A methionine on one of the target's helices marks this site. It lies in a nonpolar patch that runs to a proline-rich loop and a short strand, with glutamates along the rim. The target is a bacterial ABM domain-containing protein, and the binder is an antibody Fv. All structures and binding effects described here, however plausible, are computed and not measured.

Target: MSIWVILKSQVKSEKYDDLMGFLEKNLPRVRSFPGCFGVSVQRSSDDRTMLFQERWLSRSHHESYLESISQNGVMEALAGFLEKPPEILYLEDVDI

Starting binder: VH: DVQLQESGPGLVKPSQSLSLTCSVTGYSRDTLVKDNWIRQFPGNKLEWMGYIDYRGKIGYNPSLKNRVSITRDTSKNQFFLKLNSVTAEDTARYYCTRSWFGFAYWGQGTLVTVSA VL: DIVMTQSQKFMSTSVGDRVSITCKASQNIGTRVAWYQQKPGQSPKLLIYSASIRYTGVPDRFTGSGSGTDFTLTINNMKSEDLADYFCQQYYSLPWTFGAGTKLELK

This is the structural model for those sequences.
Amino acid sequence: MSIWVILKSQVKSEKYDDLMGFLEKNLPRVRSFPGCFGVSVQRSSDDRTMLFQERWLSRSHHESYLESISQNGVMEALAGFLEKPPEILYLEDVDI
Amino acid sequence: DVQLQESGPGLVKPSQSLSLTCSVTGYSRDTLVKDNWIRQFPGNKLEWMGYIDYRGKIGYNPSLKNRVSITRDTSKNQFFLKLNSVTAEDTARYYCTRSWFGFAYWGQGTLVTVSA
Amino acid sequence: DIVMTQSQKFMSTSVGDRVSITCKASQNIGTRVAWYQQKPGQSPKLLIYSASIRYTGVPDRFTGSGSGTDFTLTINNMKSEDLADYFCQQYYSLPWTFGAGTKLELK
Repeated sequence: MSIWVILKSQVKSEKYDDLMGFLEKNLPRVRSFPGCFGVSVQRSSDDRTMLFQERWLSRSHHESYLESISQNGVMEALAGFLEKPPEILYLEDVDI
Repeated sequence: DVQLQESGPGLVKPSQSLSLTCSVTGYSRDTLVKDNWIRQFPGNKLEWMGYIDYRGKIGYNPSLKNRVSITRDTSKNQFFLKLNSVTAEDTARYYCTRSWFGFAYWGQGTLVTVSA
Repeated sequence: DIVMTQSQKFMSTSVGDRVSITCKASQNIGTRVAWYQQKPGQSPKLLIYSASIRYTGVPDRFTGSGSGTDFTLTINNMKSEDLADYFCQQYYSLPWTFGAGTKLELK
């Protein structure tokens, strides 16, 4: 059963535009990674919170993606834009 | 605003087990982090002992030769160190830490002395 | 195990100076290096990760540089509150390992 993955991030002051440039280059990689069904990105009105809403085939597929970007330096580059480690939630649909 | 605090006995006899608790406060549930134990010997040498990560995956320093175990209780936001068969060489200040890239959060450290 | 060597145990400096602390890895570790500051009676504090990225809240007078095997922490415009022990640490491969430290002292 596919899952939602929600990442909630706090963006460093004055880094929002730089982060947008970084994401424009890197989101296609996420969207094409095995098991990714899609990624949408939302921001708070003050540009300090960024939410990544992702659909994945399974938690293990998403963890494989995280391992890949941890090894290739993309995760470290992302960390440079953020105040602290992202919060992460793995969620299932509720049939209601 | 994440804070870590070590607790446990400050004196342990040789051949017994050292047991420490790290209590984590502040909002940090479900984050992409590793929770670690690091010790600092007299003379300031730092040694990473092991971690438990957000998935529950564990890694240990091989130098501890299977004497170490790290566990956690996520309901209490705590993780634990057990070090078996201690000797005077295990006398150190023990820190719990939280890392993503580098050890960003440290407890105050607790001194553990191994003495007869 | 990867050995992290800080060849200078002590460095004498003055307020206002530019200070460079070096660390050498026993093998190529890319940029997987962190630097820590430790003052007497305190826990270490993360300054730099990824060889050159300042941790949140670290003053911009602290800069890190290097890749491969040779790494440098530079303090520009040294202040009295910067007197401390400084450690490098690799996170390229387990076990994570630290340098032996460099103590900054006033001349």

Binder residues carry H: for the heavy chain or L: for the light chain, and residues without a prefix belong to the target. Numbering is sequential along each chain and follows no antibody scheme. The starting binder is the first working design.

## Design 1: H:W100S

H:Trp100, in CDR-H3, rests against Met75, Ala79, Leu82, Pro85 and Pro86, and this swap reduces it to serine. The variant is predicted to bind the target far worse. No reliable pose emerges, probably because a small polar side chain cannot cover the nonpolar surface that the indole occupies. Tryptophan stays.

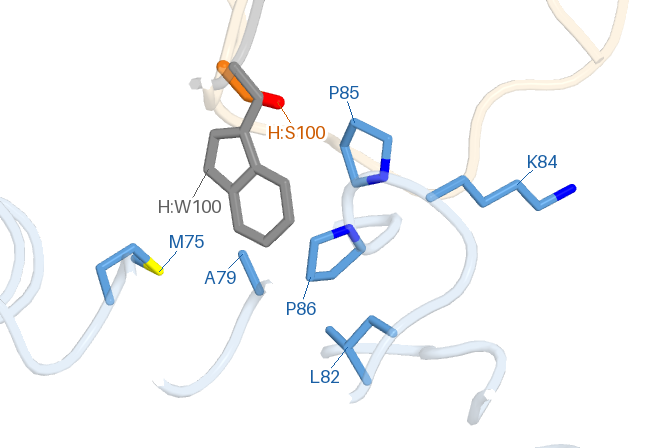
H:W100S laid onto the earlier pose, with the old side chain gray, the new one orange, and target residues including Met75, Ala79 and Pro85 blue. Dashes in these pictures mark polar contacts in a single prediction; some don't hold up in repeat predictions, and the text doesn't count them.

## Design 2: H:Y27I/L:R32Y

H:Tyr27 leans on Glu87, while L:Arg32 forms a salt bridge with Glu76 and hydrogen bonds to the backbone of Ser70 and Gln71. In the double mutant, predicted binding is greatly diminished, and the binder cannot be placed with confidence. Losing the charge pair is a plausible cause, but the effects of the two swaps cannot be separated. Neither is kept.

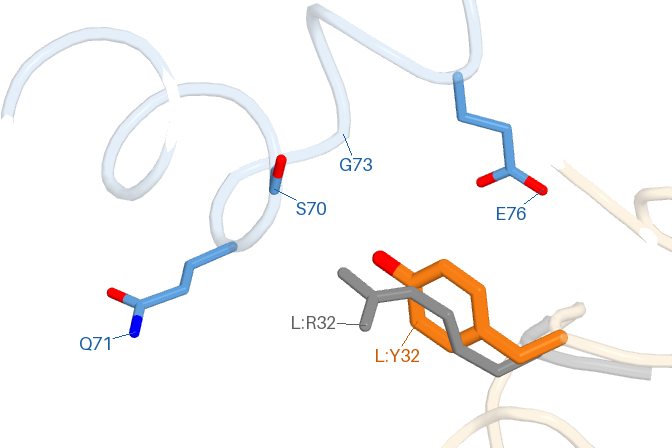
L:R32Y beside Ser70, Gln71, Gly73 and Glu76.

## Design 3: H:L32Y/L:R32Q

H:Leu32 touches Pro86 and Ile88 and makes a backbone hydrogen bond with Pro86. It becomes tyrosine, while L:Arg32, the partner of Glu76, becomes glutamine. The modelled interaction with the target is weakened.

H:Tyr32 now contacts Leu66 and Met75 and hydrogen bonds to Ser70, L:Gln32 only grazes Glu76, and L:Thr56 meets Glu83. The new contacts seem not to repay the lost backbone bond and salt bridge, and both swaps are dropped.

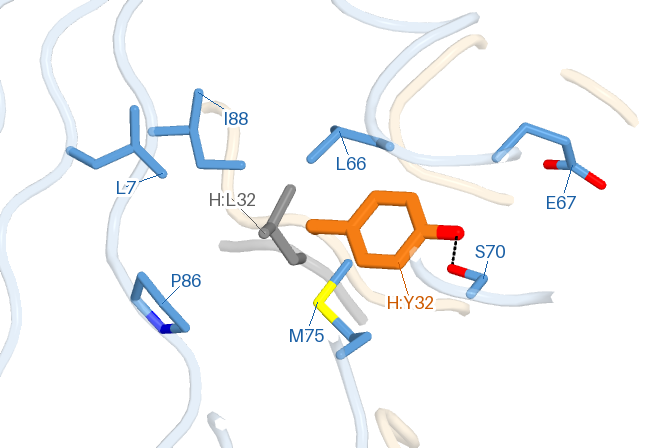
H:L32Y among Leu66, Ser70, Met75, Pro86 and Ile88.

## Design 4: H:Y54D

H:Tyr54, in CDR-H2, lies against Leu66. For the aspartate variant, the computed affinity declines.

H:Asp54 finds a salt bridge with Arg59 but sits near the like charge of Glu63. Although some packing appears elsewhere, CDR-H1 loses its backbone bonds to Pro86 and Ile88. A ring on leucine probably suits this spot better than a carboxylate beside glutamate. The working design is unchanged.

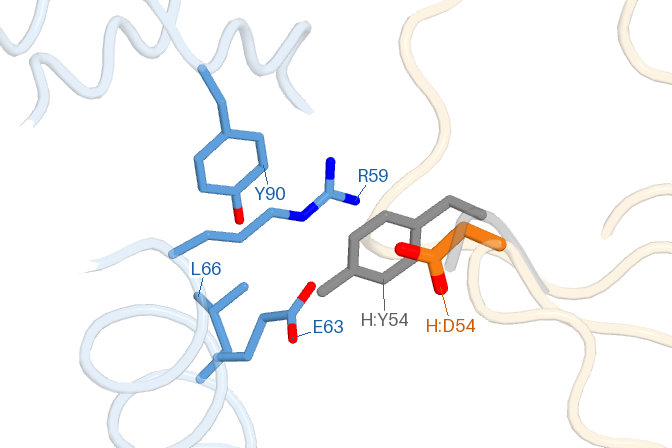
H:Y54D with Arg59, Glu63, Leu66 and Tyr90.

## Design 5: H:F103R

H:Phe103, in CDR-H3, has no lasting contact with the target. With arginine there, predicted binding improves over the working design.

H:Arg103 hydrogen bonds to the backbone of Ala79 and Leu82, and L:Tyr49 gains a hydrogen bond to Lys12. Arginine is long and rich in donors, which suits exposed carbonyls near the end of a helix. That apparently outweighs both the nearby positive charge of Lys12 and some lost packing, by H:Tyr27 on Glu87 and by H:Trp100 on Met75 and Pro86. This becomes the working design.

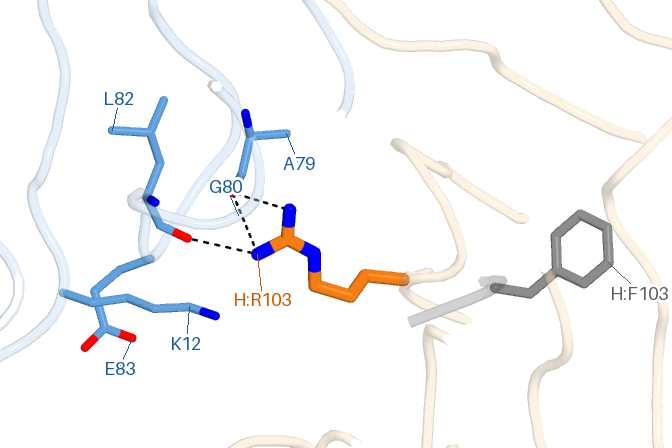
H:F103R near Lys12, Ala79 and Leu82, with the old binder laid onto the new pose.

## Design 6: H:Y54F

This swap removes the hydroxyl from H:Tyr54, whose ring sits on Leu66. With H:Y54F, the binder is expected to rank alongside the working design. Phenylalanine keeps the Leu66 contact, which suggests that the hydroxyl adds little. The working design retains tyrosine.

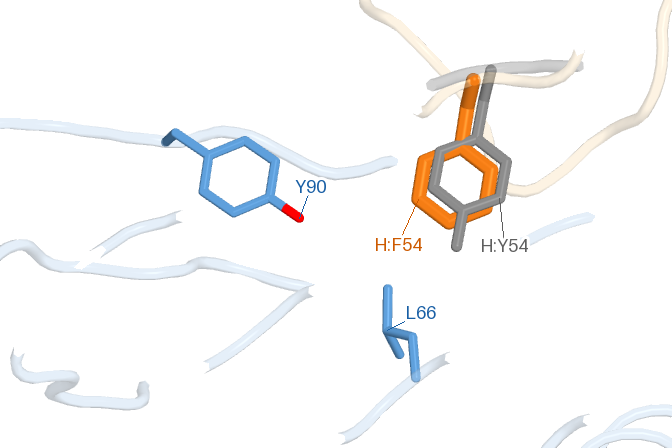
H:Y54F next to Leu66 and Tyr90.

## Design 7: H:R55L/H:W100F

In the working design, H:Arg55 lies along Glu63 and forms a salt bridge with Glu67, and H:Trp100 touches Lys84 and Pro85. The variant with leucine and phenylalanine is predicted to bind the target better.

H:Leu55 keeps the Glu63 contact, and H:Phe100 reaches Ala79 and Pro86 as well as Lys84 and Pro85. CDR-H1 also rearranges. H:Arg29 takes over the backbone bond to Ile88 from H:Asp30 and touches Leu89, H:Asp30 meets Pro85, and H:Leu32 gives up its bond to Pro86. The smaller ring may seat better against the proline loop, though neither swap can be credited alone. Both are carried forward.

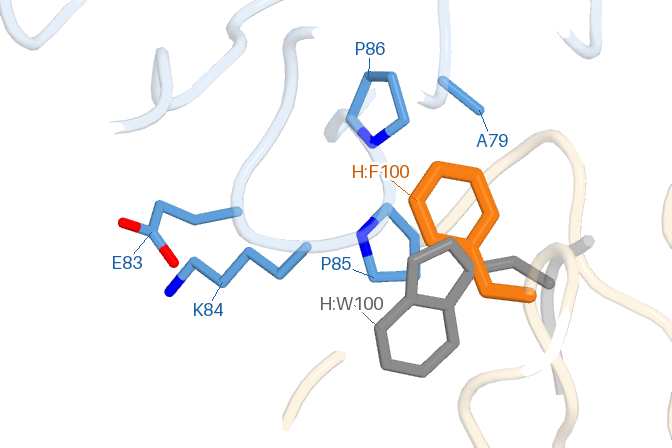
H:W100F against Ala79, Lys84, Pro85 and Pro86.

## Design 8: H:R103F/L:G30N

H:Arg103, bonded to the backbone of Ala79 and Leu82, returns to phenylalanine. L:Gly30, which has no stable target contact, becomes asparagine. Computed binding for this mutant is sharply diminished.

Neither new residue engages the target, the pose shifts, and CDR-H1 slips back to its earlier backbone pairing. Given design 5, losing the arginine is the likely cause, although the asparagine may contribute. Both swaps are discarded.

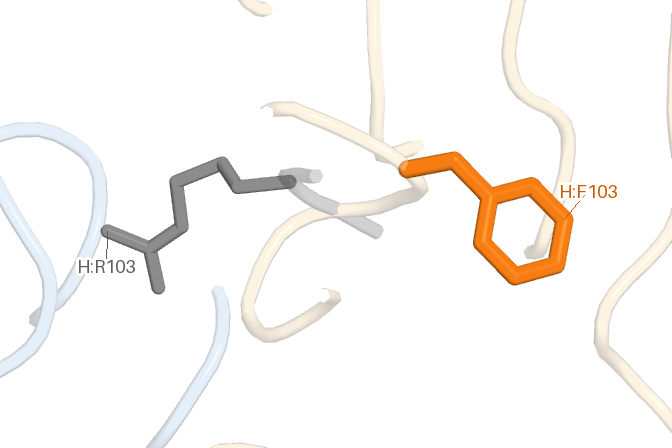
H:R103F with the old binder laid onto the new pose and no target residue close enough to draw.

## Design 9: H:R103F/L:W96Y

The same reversal of H:Arg103 now accompanies a swap at L:Trp96, a CDR-L3 residue with no persistent target contact. The predicted interaction is greatly weakened.

Again neither replacement holds on to the target, and the pose shifts with the same changes in CDR-H1. Seeing this with a different light-chain swap strengthens the inference that the arginine anchors the pose. The working design stands.

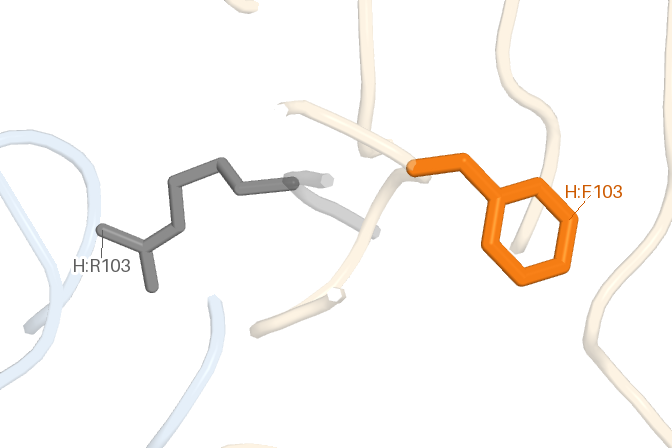
H:R103F in this design, with the old binder laid onto the new pose and no target residue within drawing range.

## Design 10: H:R29T

H:Arg29 pairs its backbone with Ile88 and rests on Leu89. For the threonine variant, the modelled affinity declines.

H:Thr29 instead bonds to the backbone of Pro86 and touches Pro86 and Glu87. Meanwhile H:Thr31 loses its own backbone bond and packing with Pro86, and H:Asp30 leaves Pro85. The short, branched residue seems to disturb the loop's alignment with the target strand, so arginine stays.

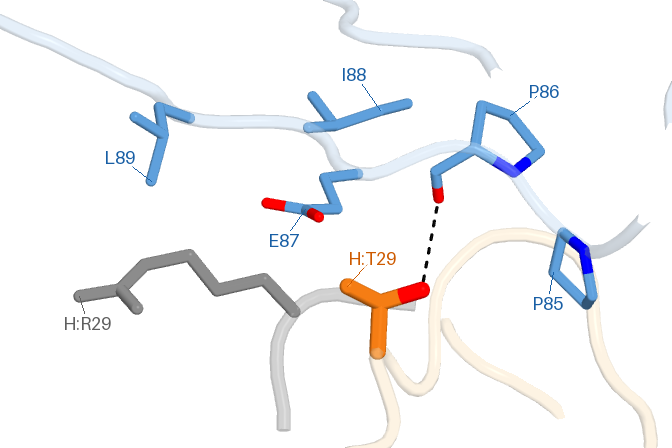
H:R29T along Pro85, Pro86, Glu87, Ile88 and Leu89.

## Design 11: H:L55K

H:Leu55 sits against Glu63, on an acidic stretch of helix. With lysine there, predicted binding deteriorates severely against the working design.

H:Lys55 merely brushes Glu67, and H:Lys57 loses its salt bridge to that residue. The added charge may interfere with an existing pair while giving up the Glu63 packing that both leucine and arginine provide. Leucine is retained.

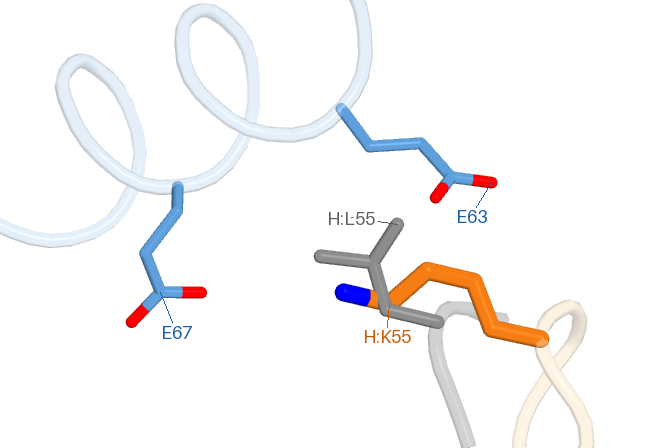
H:L55K facing Glu63 and Glu67.

## Design 12: H:Y54F/L:Y91W

H:Tyr54 rests on Leu66, and L:Tyr91, in CDR-L3, by now makes only glancing contact with Glu76. With phenylalanine and tryptophan in their places, the binder is expected to rank above the working design.

H:Phe54 touches Met75 as well as Leu66, L:Trp91 lies against Glu76, and H:Leu55 extends to Glu67. Since H:Y54F alone makes little difference in design 6, the larger light-chain ring may be responsible. That comparison uses an earlier background, however, so the credit stays with the pair. Both swaps are carried forward.

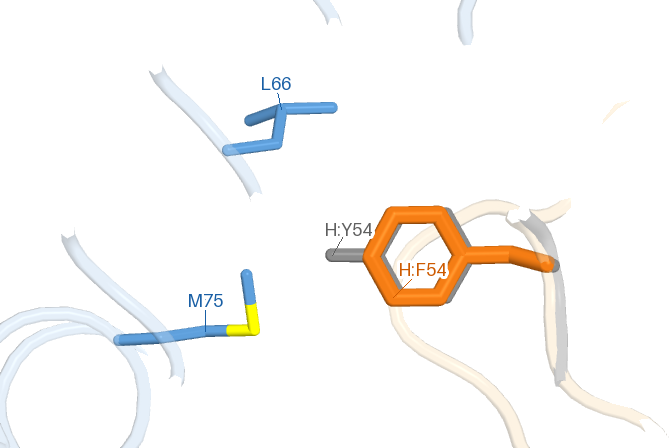
H:Y54F beside Leu66 and Met75.

## Design 13: H:L32R/H:F54W

H:Leu32 and H:Phe54 now share the surface of Leu66 and Met75, and the leucine also reaches Pro86. The variant with arginine and tryptophan is predicted to bind far worse, and it yields no dependable pose. A charge in the nonpolar patch, crowding by the larger ring, or both could be to blame. Neither swap is kept.

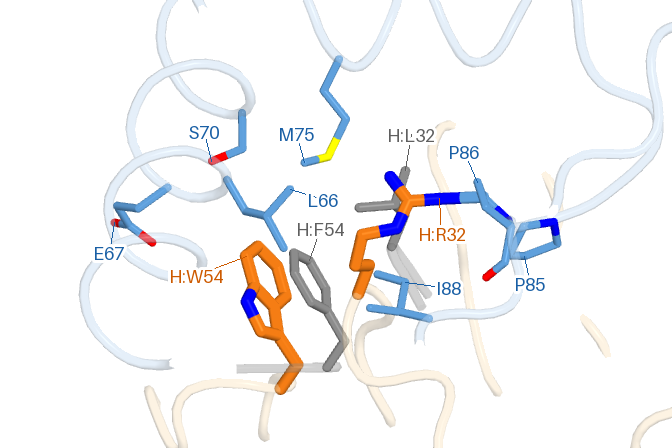
H:L32R/H:F54W with Leu66, Glu67, Met75, Pro86 and Ile88.

## Design 14: H:L32I

H:Leu32, which spans Leu66, Met75 and Pro86, is exchanged for its isomer. The mutant's computed binding is diminished. H:Ile32 holds Met75 and Pro86 but loses Leu66, so branching closer to the backbone probably leaves part of the patch uncovered. Leucine stays.

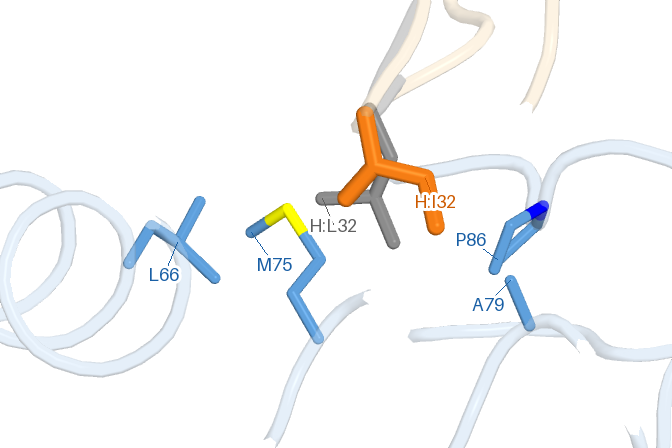
H:L32I among Leu66, Met75, Ala79 and Pro86.

## Design 15: H:F100R

H:Phe100 nestles against Ala79, Lys84, Pro85 and Pro86. In the arginine variant, the modelled interaction is drastically weakened, and no trustworthy pose is found. A positive charge is presumably a poor match for a largely nonpolar surface next to Lys84. Phenylalanine stays.

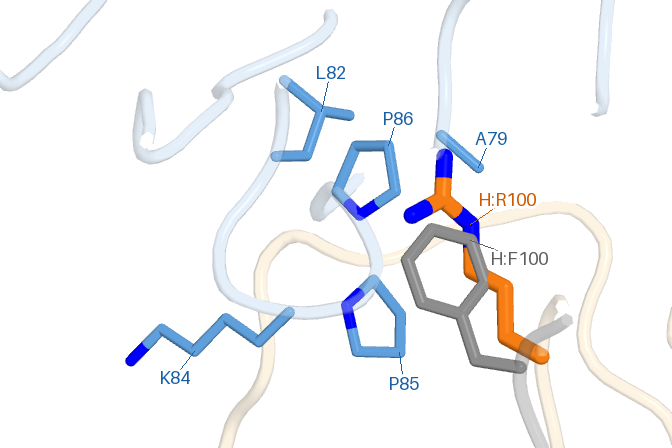
H:F100R laid onto the earlier pose, with Ala79, Leu82, Lys84, Pro85 and Pro86.

## The resulting binder

The best overall is design 12, which carries H:Y54F/H:R55L/H:W100F/H:F103R/L:Y91W. It is predicted to bind far better than the starting binder, and its interface is modelled with confidence.

Final binder: VH: DVQLQESGPGLVKPSQSLSLTCSVTGYSRDTLVKDNWIRQFPGNKLEWMGYIDFLGKIGYNPSLKNRVSITRDTSKNQFFLKLNSVTAEDTARYYCTRSFFGRAYWGQGTLVTVSA VL: DIVMTQSQKFMSTSVGDRVSITCKASQNIGTRVAWYQQKPGQSPKLLIYSASIRYTGVPDRFTGSGSGTDFTLTINNMKSEDLADYFCQQWYSLPWTFGAGTKLELK

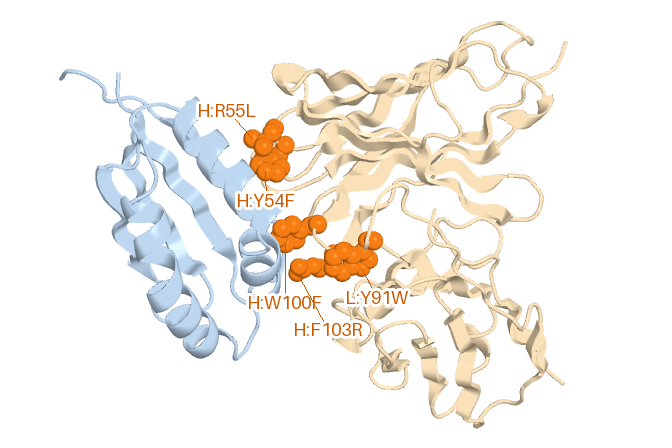
The whole final complex, with the target pale blue, the binder pale orange and the side chains that differ from the start as orange spheres.

## What this target wants

The predictions favor nonpolar side chains of well-matched shape at the centre. These are leucine at H:32 across Leu66, Met75 and Pro86, phenylalanine or tyrosine at H:54 on Leu66, and an aromatic ring at H:100 against the proline loop, phenylalanine in the best design. H:Phe101 also covers Met75 and Ala79, though no swap tests it.

Around that centre, they favor hydrogen bonds to the target's backbone. Arginine at H:103, reaching Ala79 and Leu82, is the only gain traced to a single swap. Arginine at H:29 does better than threonine, apparently by keeping CDR-H1 paired with Pro86 and Ile88.

At the acidic rim, the favored arrangement mixes salt bridges, from L:Arg32 to Glu76 and H:Lys57 to Glu67, with packing by H:Leu55 and L:Trp91. Support for the light-chain choices comes only from paired swaps.

The predictions argue against serine or arginine at H:100, aspartate at H:54, isoleucine at H:32 and probably a charge there too. They also disfavor lysine at H:55, a reminder that nearby glutamates do not guarantee a gain from added positive charge.